# Fitting a nanobody to CyaY

The target is CyaY, a bacterial iron-sulfur cluster assembly protein, and the binder is a 123-residue nanobody. All structures and outcomes here are computed predictions and may not reflect real binding.

Target sequence: MDQHEFMQLADQCLARAAAWLEQLDPDEVDYLTGDGVLTMEFGDGSRFVLSRQSATSQIWLAASAAGLHYTYDAASRQWLDDKHGDQLFSRLNKLVADKLGHPVAQ

Starting design: QVQLVESGGGLVQAGGSLRLSCAASGFIGKIKVTGWYRQAPGKEREFVAAIILIVDITYYADSVKGRFTISRDNAKNTVYLQMNSLKPEDTAVYYCAVEASSRYYDYDENLYWGQGTQVTVSS

Numbering is sequential along each chain, with no antibody scheme. The binder's F47, A50 and Y59 gather around target W60, while its Y37, L111 and W113 rest on target A55. Binder E99 hydrogen-bonds to target S54, and two CDR1 lysines pair with target D35.

Each trial edits the best binder so far, called the reference.

## 1. I54L/A97S/L111F

Problem: Binder I54 rests on target D35 and V37, A97 grazes target A55, and L111 covers target S54 and A55. What does I54L/A97S/L111F do to predicted affinity?

Solution: It reduces it sharply. No reliable bound structure emerges, so contacts cannot show which edit is responsible.

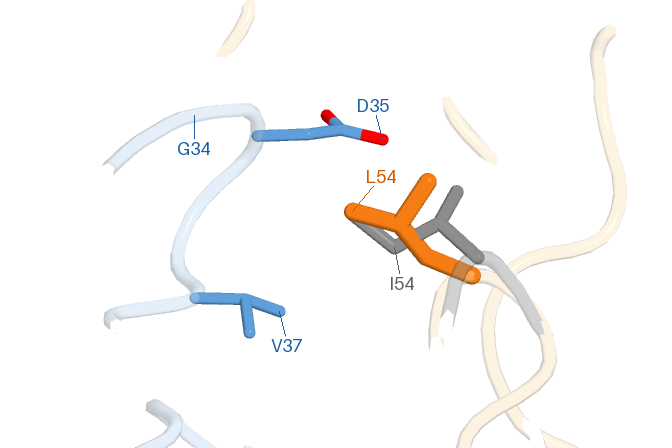
I54L near target G34, D35 and V37, with the old side chain gray, the new one orange and the target blue. The close-ups each come from a single predicted structure, whose polar contacts are dashed; only those that persist from model to model count as bonds in the text.

## 2. I52V/I57T/L111A

Problem: Binder I52 skims target V37, S51 and Q53, I57 meets target V49, and L111 covers target S54 and A55. Is I52V/I57T/L111A neutral for binding?

Solution: No, it is predicted to be very detrimental, and the pose becomes uncertain. All three side chains shrink, which may remove too much hydrophobic surface.

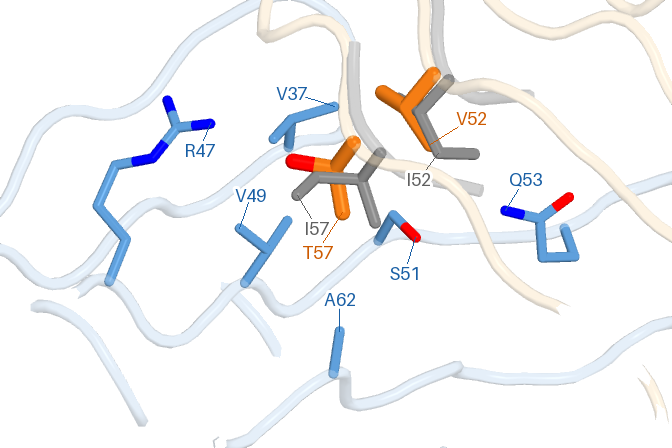
I57T and I52V near target V37, V49, S51 and Q53.

## 3. L111D

Problem: Binder L111, in CDR3, lies against the target's S54–A55 loop. Does L111D leave affinity intact?

Solution: No, predicted affinity drops steeply, with no convincing placement for the binder. Burying a charge against this uncharged loop is probably costly.

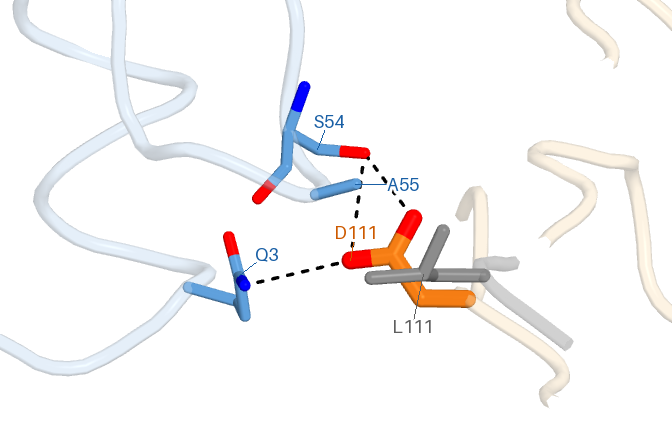
L111D near target Q3, S54 and A55.

## 4. K30S/K32L/I54S

Problem: Binder K30 and K32 form salt bridges with target D35, though K32 also lies near the target's positive R52. Binder I54 touches target D35 and V37. Does K30S/K32L/I54S affect binding?

Solution: It seems to: predicted binding improves, and this becomes the reference. S30 makes no lasting contact, L32 rests on target D35, and S54 grazes target V37. Target R52 switches its salt bridge from binder E109 to E99, and E109 leaves target M7. Relief of charge repulsion may help, but no edit is isolated.

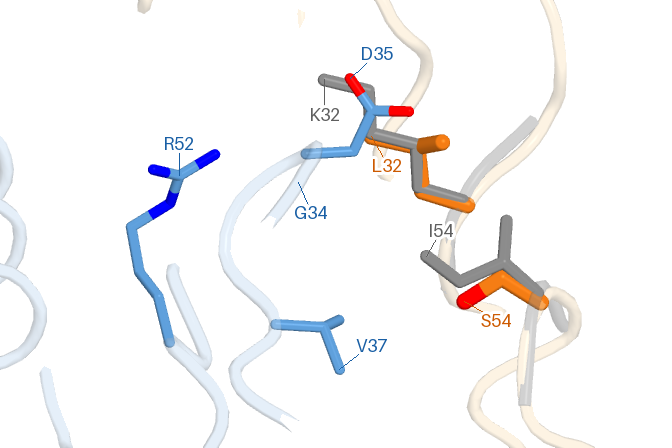
K32L and I54S near target D35, V37 and R52.

## 5. A50G/I57Y

Problem: In CDR2, A50 sits against target W60 and I57 against target V49. Is A50G/I57Y a stronger binder than the reference, or a weaker one?

Solution: It is predicted to be far weaker, with no dependable pose. Glycine removes a packing methyl group and tyrosine may crowd the target strand, so either could be responsible.

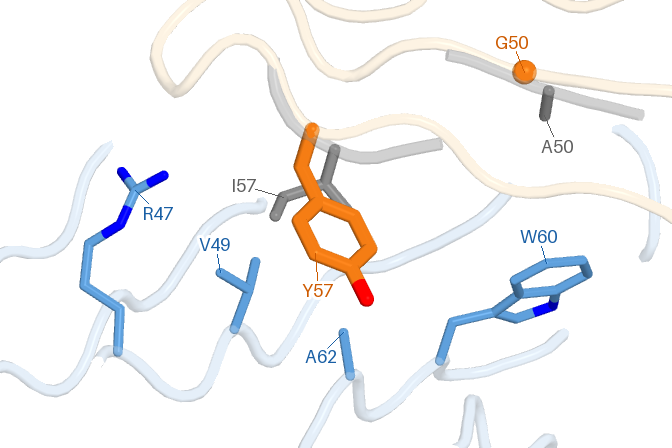
I57Y and A50G near target R47, V49, W60 and A62.

## 6. L111Q

Problem: Binder L111 offers a nonpolar surface to target S54 and A55. What does the polar, uncharged L111Q do to affinity?

Solution: It reduces predicted affinity. Q111 still touches target A55 and hydrogen-bonds to the backbone of target S54, but that bond apparently cannot replace leucine's packing.

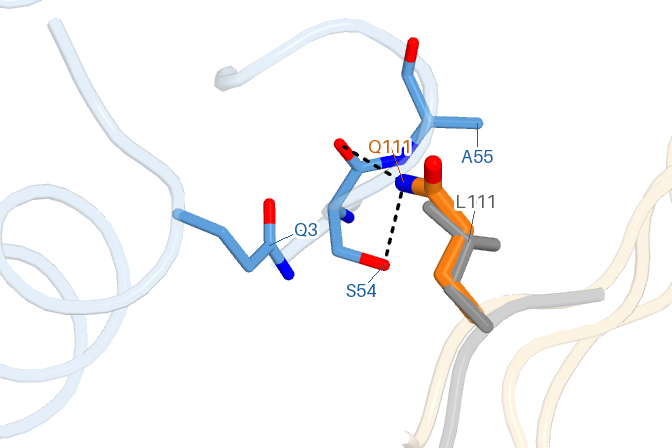
L111Q near target Q3, S54 and A55.

## 7. Y59D

Problem: Binder Y59, in CDR2, spreads across target W60, A62 and G67 and hydrogen-bonds to the A62 backbone. Is Y59D a neutral change?

Solution: No, it is predicted to be beneficial and joins the reference. D59 stays against target W60 and hydrogen-bonds to target H69, while binder I52 settles onto target S51. A short acceptor may suit the histidine and let CDR2 sit closer.

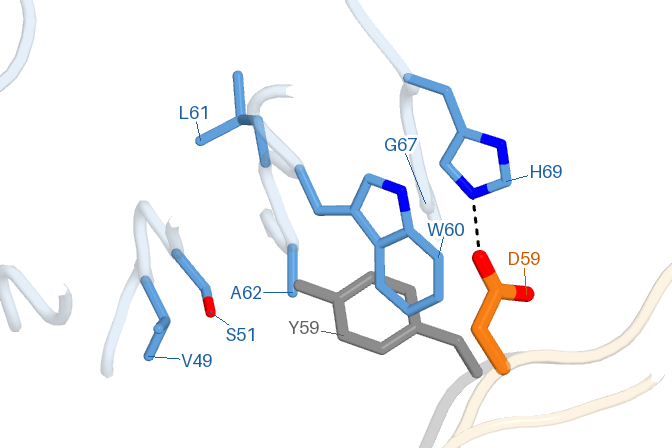
Y59D near target W60, A62, G67 and H69.

## 8. S54E/E99F

Problem: Binder S54 grazes target V37. Binder E99, in CDR3, pairs with target R52 and hydrogen-bonds to the side chain and backbone of target S54. Does S54E/E99F leave affinity intact?

Solution: No, predicted affinity falls sharply and the pose is unresolved. Phenylalanine cannot make glutamate's polar bonds, a plausible cause, though the new charge at binder position 54 may contribute.

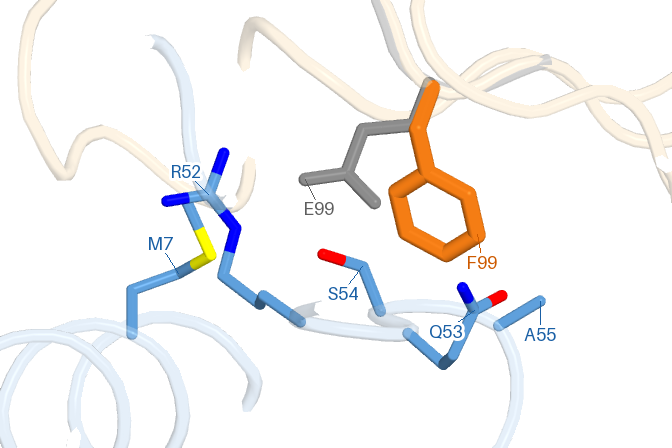
E99F, laid onto the reference pose, near target R52, Q53, S54 and A55.

## 9. L32R/S54I

Problem: Binder L32 leans on target D35, and binder S54 hardly reaches target V37. Does L32R/S54I affect binding?

Solution: It seems to: modelled binding improves, and both edits enter the reference. R32 lies along target D35, G36 and R52, hydrogen-bonding to their backbones and to target S51. The restored I54 presses on target V37, and binder S101 and S102 gain hydrogen bonds to target D35. Arginine's network may outweigh its repulsion from target R52, although the two edits cannot be credited separately.

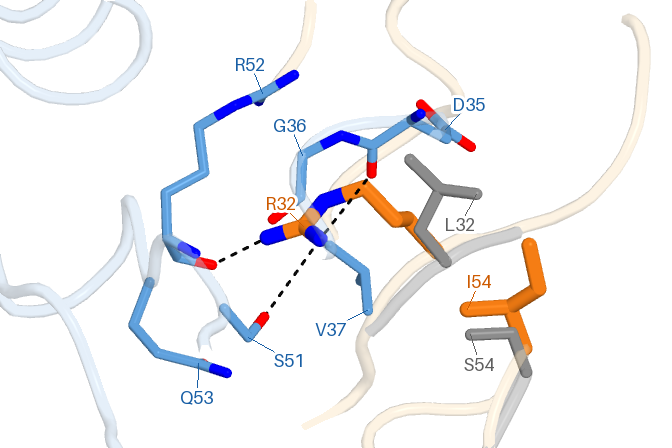
L32R and S54I near target D35, G36, V37, S51 and R52.

## 10. R32L/Y107P

Problem: Binder R32 bonds to target D35, G36, S51 and R52. In CDR3, Y107 lies on target H4 and M7 and hydrogen-bonds to target D11 and, through its own backbone, target Q3. Is R32L/Y107P stronger or weaker than the reference?

Solution: It is predicted to be much weaker. L32 touches only target D35, P107 just brushes the target helix, and binder S102 loses its hydrogen bonds. Earlier references carry L32, so proline, lacking both an aromatic ring and a backbone NH, probably adds to the damage.

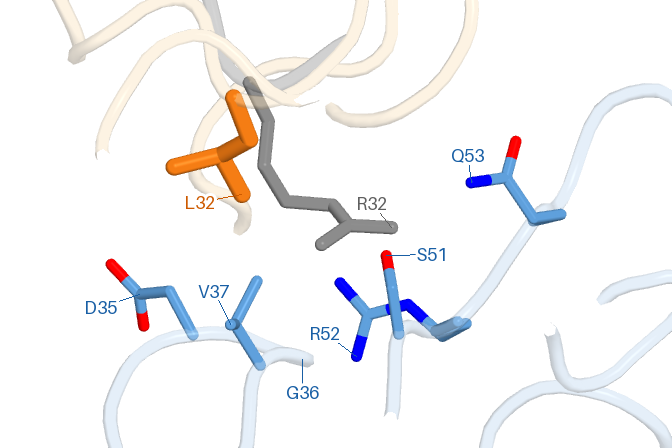
R32L near target D35, G36, S51 and R52.

## 11. A50S/E99N/R103G

Problem: Binder A50 meets target W60, E99 bonds to target S54, and R103 skims target D35. What does A50S/E99N/R103G do to affinity?

Solution: It greatly reduces predicted affinity, leaving no trustworthy pose. Asparagine may fall short of target S54, serine may suit the tryptophan poorly, or glycine may loosen CDR3.

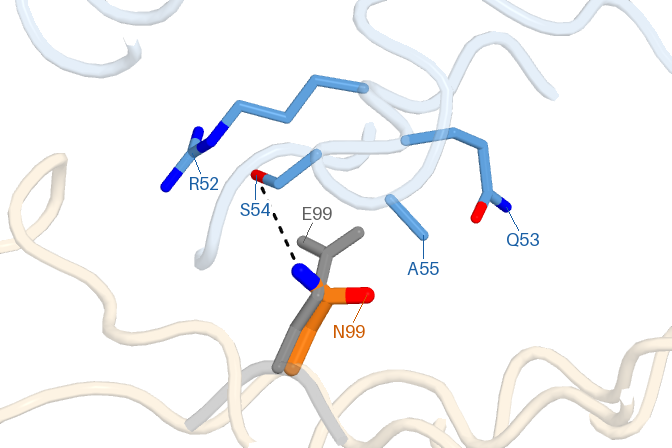
E99N near target R52, Q53, S54 and A55.

## 12. V55E

Problem: Binder V55, in CDR2, hydrogen-bonds through its backbone to target R47. Is V55E neutral for binding?

Solution: No, it is predicted to be detrimental. E55 forms a salt bridge with target R47, hydrogen-bonds to target T39, and touches target T39 and V49. However, binder V33 leaves target Q53 and binder I54 leaves target V37. The new bonds may not repay the lost packing and the cost of stripping water from a charge.

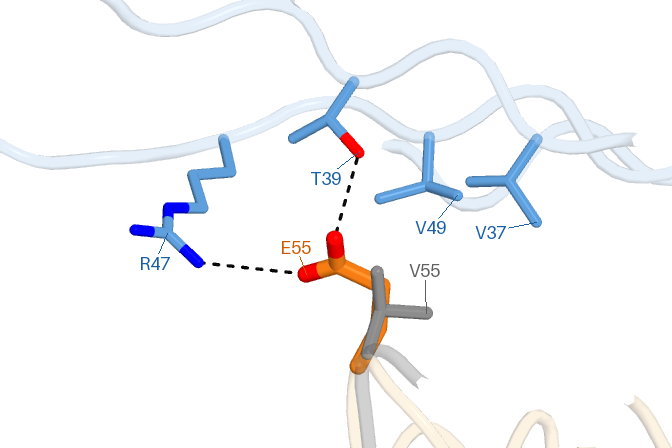
V55E near target V37, T39, R47 and V49.

## 13. S102D/L111H

Problem: In CDR3, S102 hydrogen-bonds to target D35 and R52, while L111 covers target S54 and A55. Does S102D/L111H leave affinity intact?

Solution: No, predicted affinity drops. D102 pairs with target R52 but sits near the target's negative D35. H111 keeps the loop contacts and reaches target Q3. Among other shifts, CDR2 gains contact with target W60, while binder Y37 leaves target A55. Repulsion or a poorer fit at 111 could explain the decline.

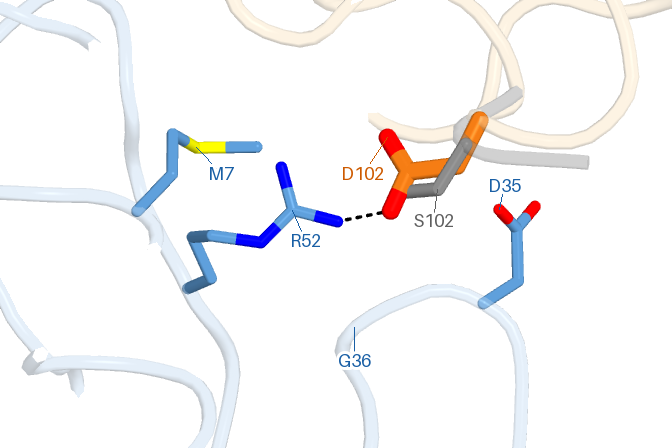
S102D near target M7, D35, G36 and R52.

## 14. I52V/E99V

Problem: Binder I52 rests on target S51, and E99 bonds to the side chain and backbone of target S54. Does I52V/E99V affect binding?

Solution: It seems to: predicted binding weakens greatly. V52 only skims the target, and V99 touches target S54 without hydrogen bonds. Binder R32 gains a salt bridge to target D35 but loses its bonds to target G36 and S51. The missing polar bonds probably matter, though neither edit is tested alone.

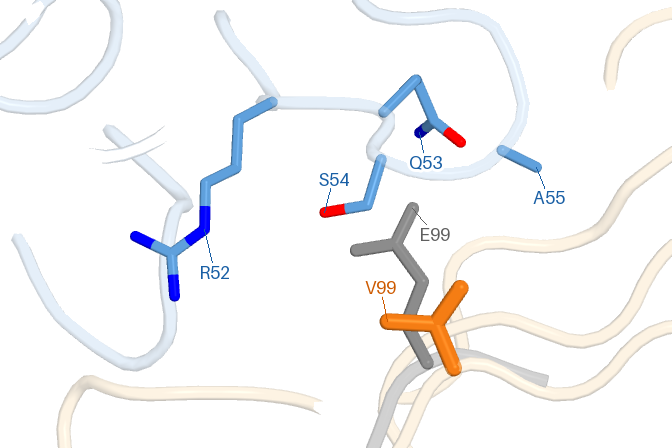
E99V near target R52, Q53, S54 and A55.

## 15. L111F

Problem: Binder L111 fits against target S54 and A55. Is the larger, still hydrophobic L111F variant stronger or weaker than the reference?

Solution: It is predicted to be far weaker. F111 touches the same residues, but binder F47 and A50 lose target W60, which meets binder I52 and I57 instead. Binder V33 also leaves target Q53. The ring's bulk seems to shift how the nanobody sits.

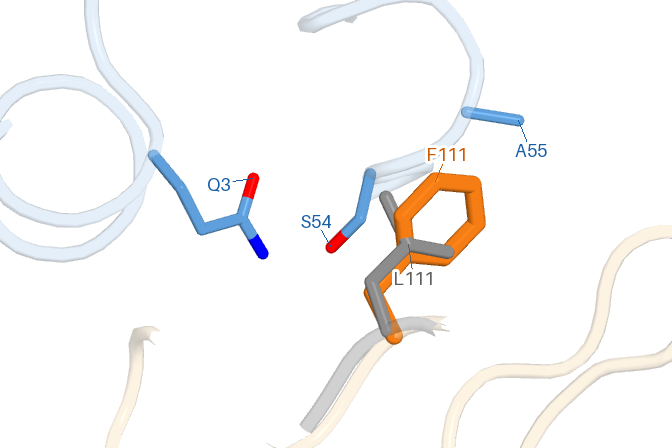
L111F near target Q3, S54 and A55.

## 16. S102A

Problem: Binder S102 hydrogen-bonds to target D35 and R52. What does removing its hydroxyl with S102A do to affinity?

Solution: It leaves predicted affinity about the same, and the reference keeps serine. A102 only brushes target M7, D35 and R52, so serine's bonds may be worth little more than bonds to water.

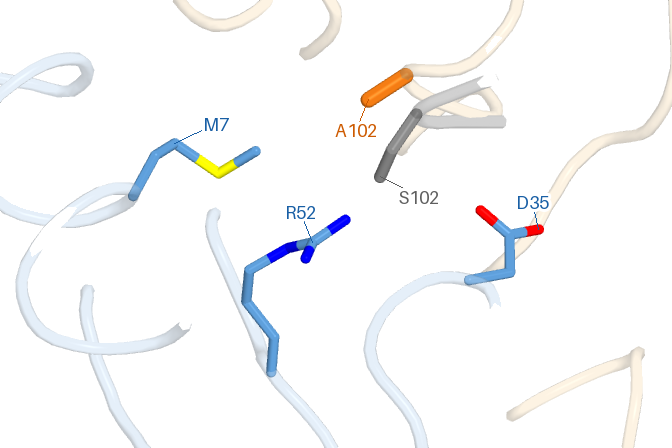
S102A near target M7, D35 and R52.

## 17. A50G/E99Y

Problem: Binder A50 touches target W60, and E99 hydrogen-bonds to target S54. Is A50G/E99Y a neutral change?

Solution: No, it is predicted to be highly detrimental, and the binder cannot be placed reliably. Lost packing at 50, or a bulky ring displacing glutamate's bonds, could be the cause.

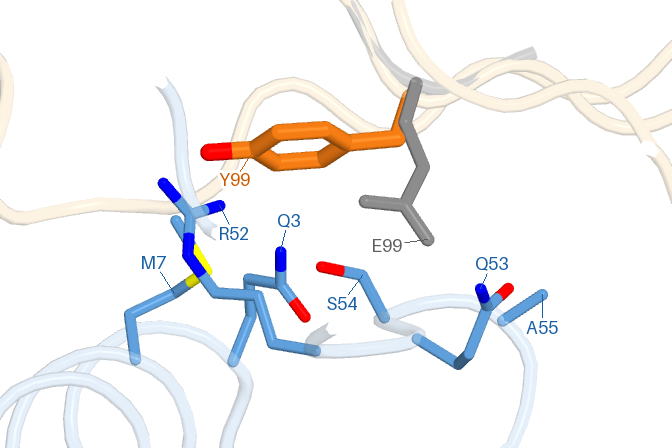
E99Y, laid onto the reference pose, near target R52, Q53, S54 and A55.

## What CyaY wants from a binder

The best design comes from trial 9: QVQLVESGGGLVQAGGSLRLSCAASGFIGSIRVTGWYRQAPGKEREFVAAIILIVDITDYADSVKGRFTISRDNAKNTVYLQMNSLKPEDTAVYYCAVEASSRYYDYDENLYWGQGTQVTVSS

It differs from the start by K30S/K32R/Y59D and is predicted to bind far better, with a confidently modelled interface.

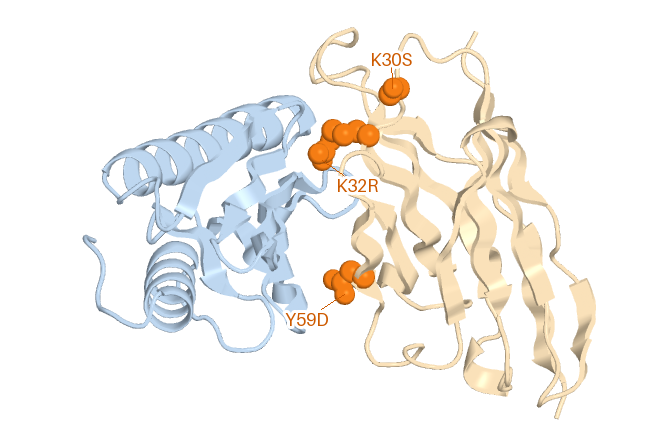
The final complex, with the target pale blue, the binder pale orange and side chains that differ from the start as orange spheres.

The predictions favor leucine at binder position 111, against the target's S54–A55 loop. Aspartate, glutamine and phenylalanine each do worse alone, suggesting that both size and nonpolar character matter. They also favor keeping binder E99 bonded to that loop, although its replacements all come with other edits.

Around target W60 and H69, the predictions prefer aspartate to tyrosine at binder position 59. Near target D35–V37, they favor binder R32 reaching for the backbone, together with a hydrophobic I54. Combined edits also support keeping the binder's small A50, aliphatic I52 and I57, and aromatic Y107, whereas position 102 accepts serine or alanine.

The predictions argue against charge or bulk at binder position 111, glutamate at 55, and trimming several hydrophobic side chains at once. A new salt bridge or hydrogen bond appears worthwhile only when the rest of the interface still fits.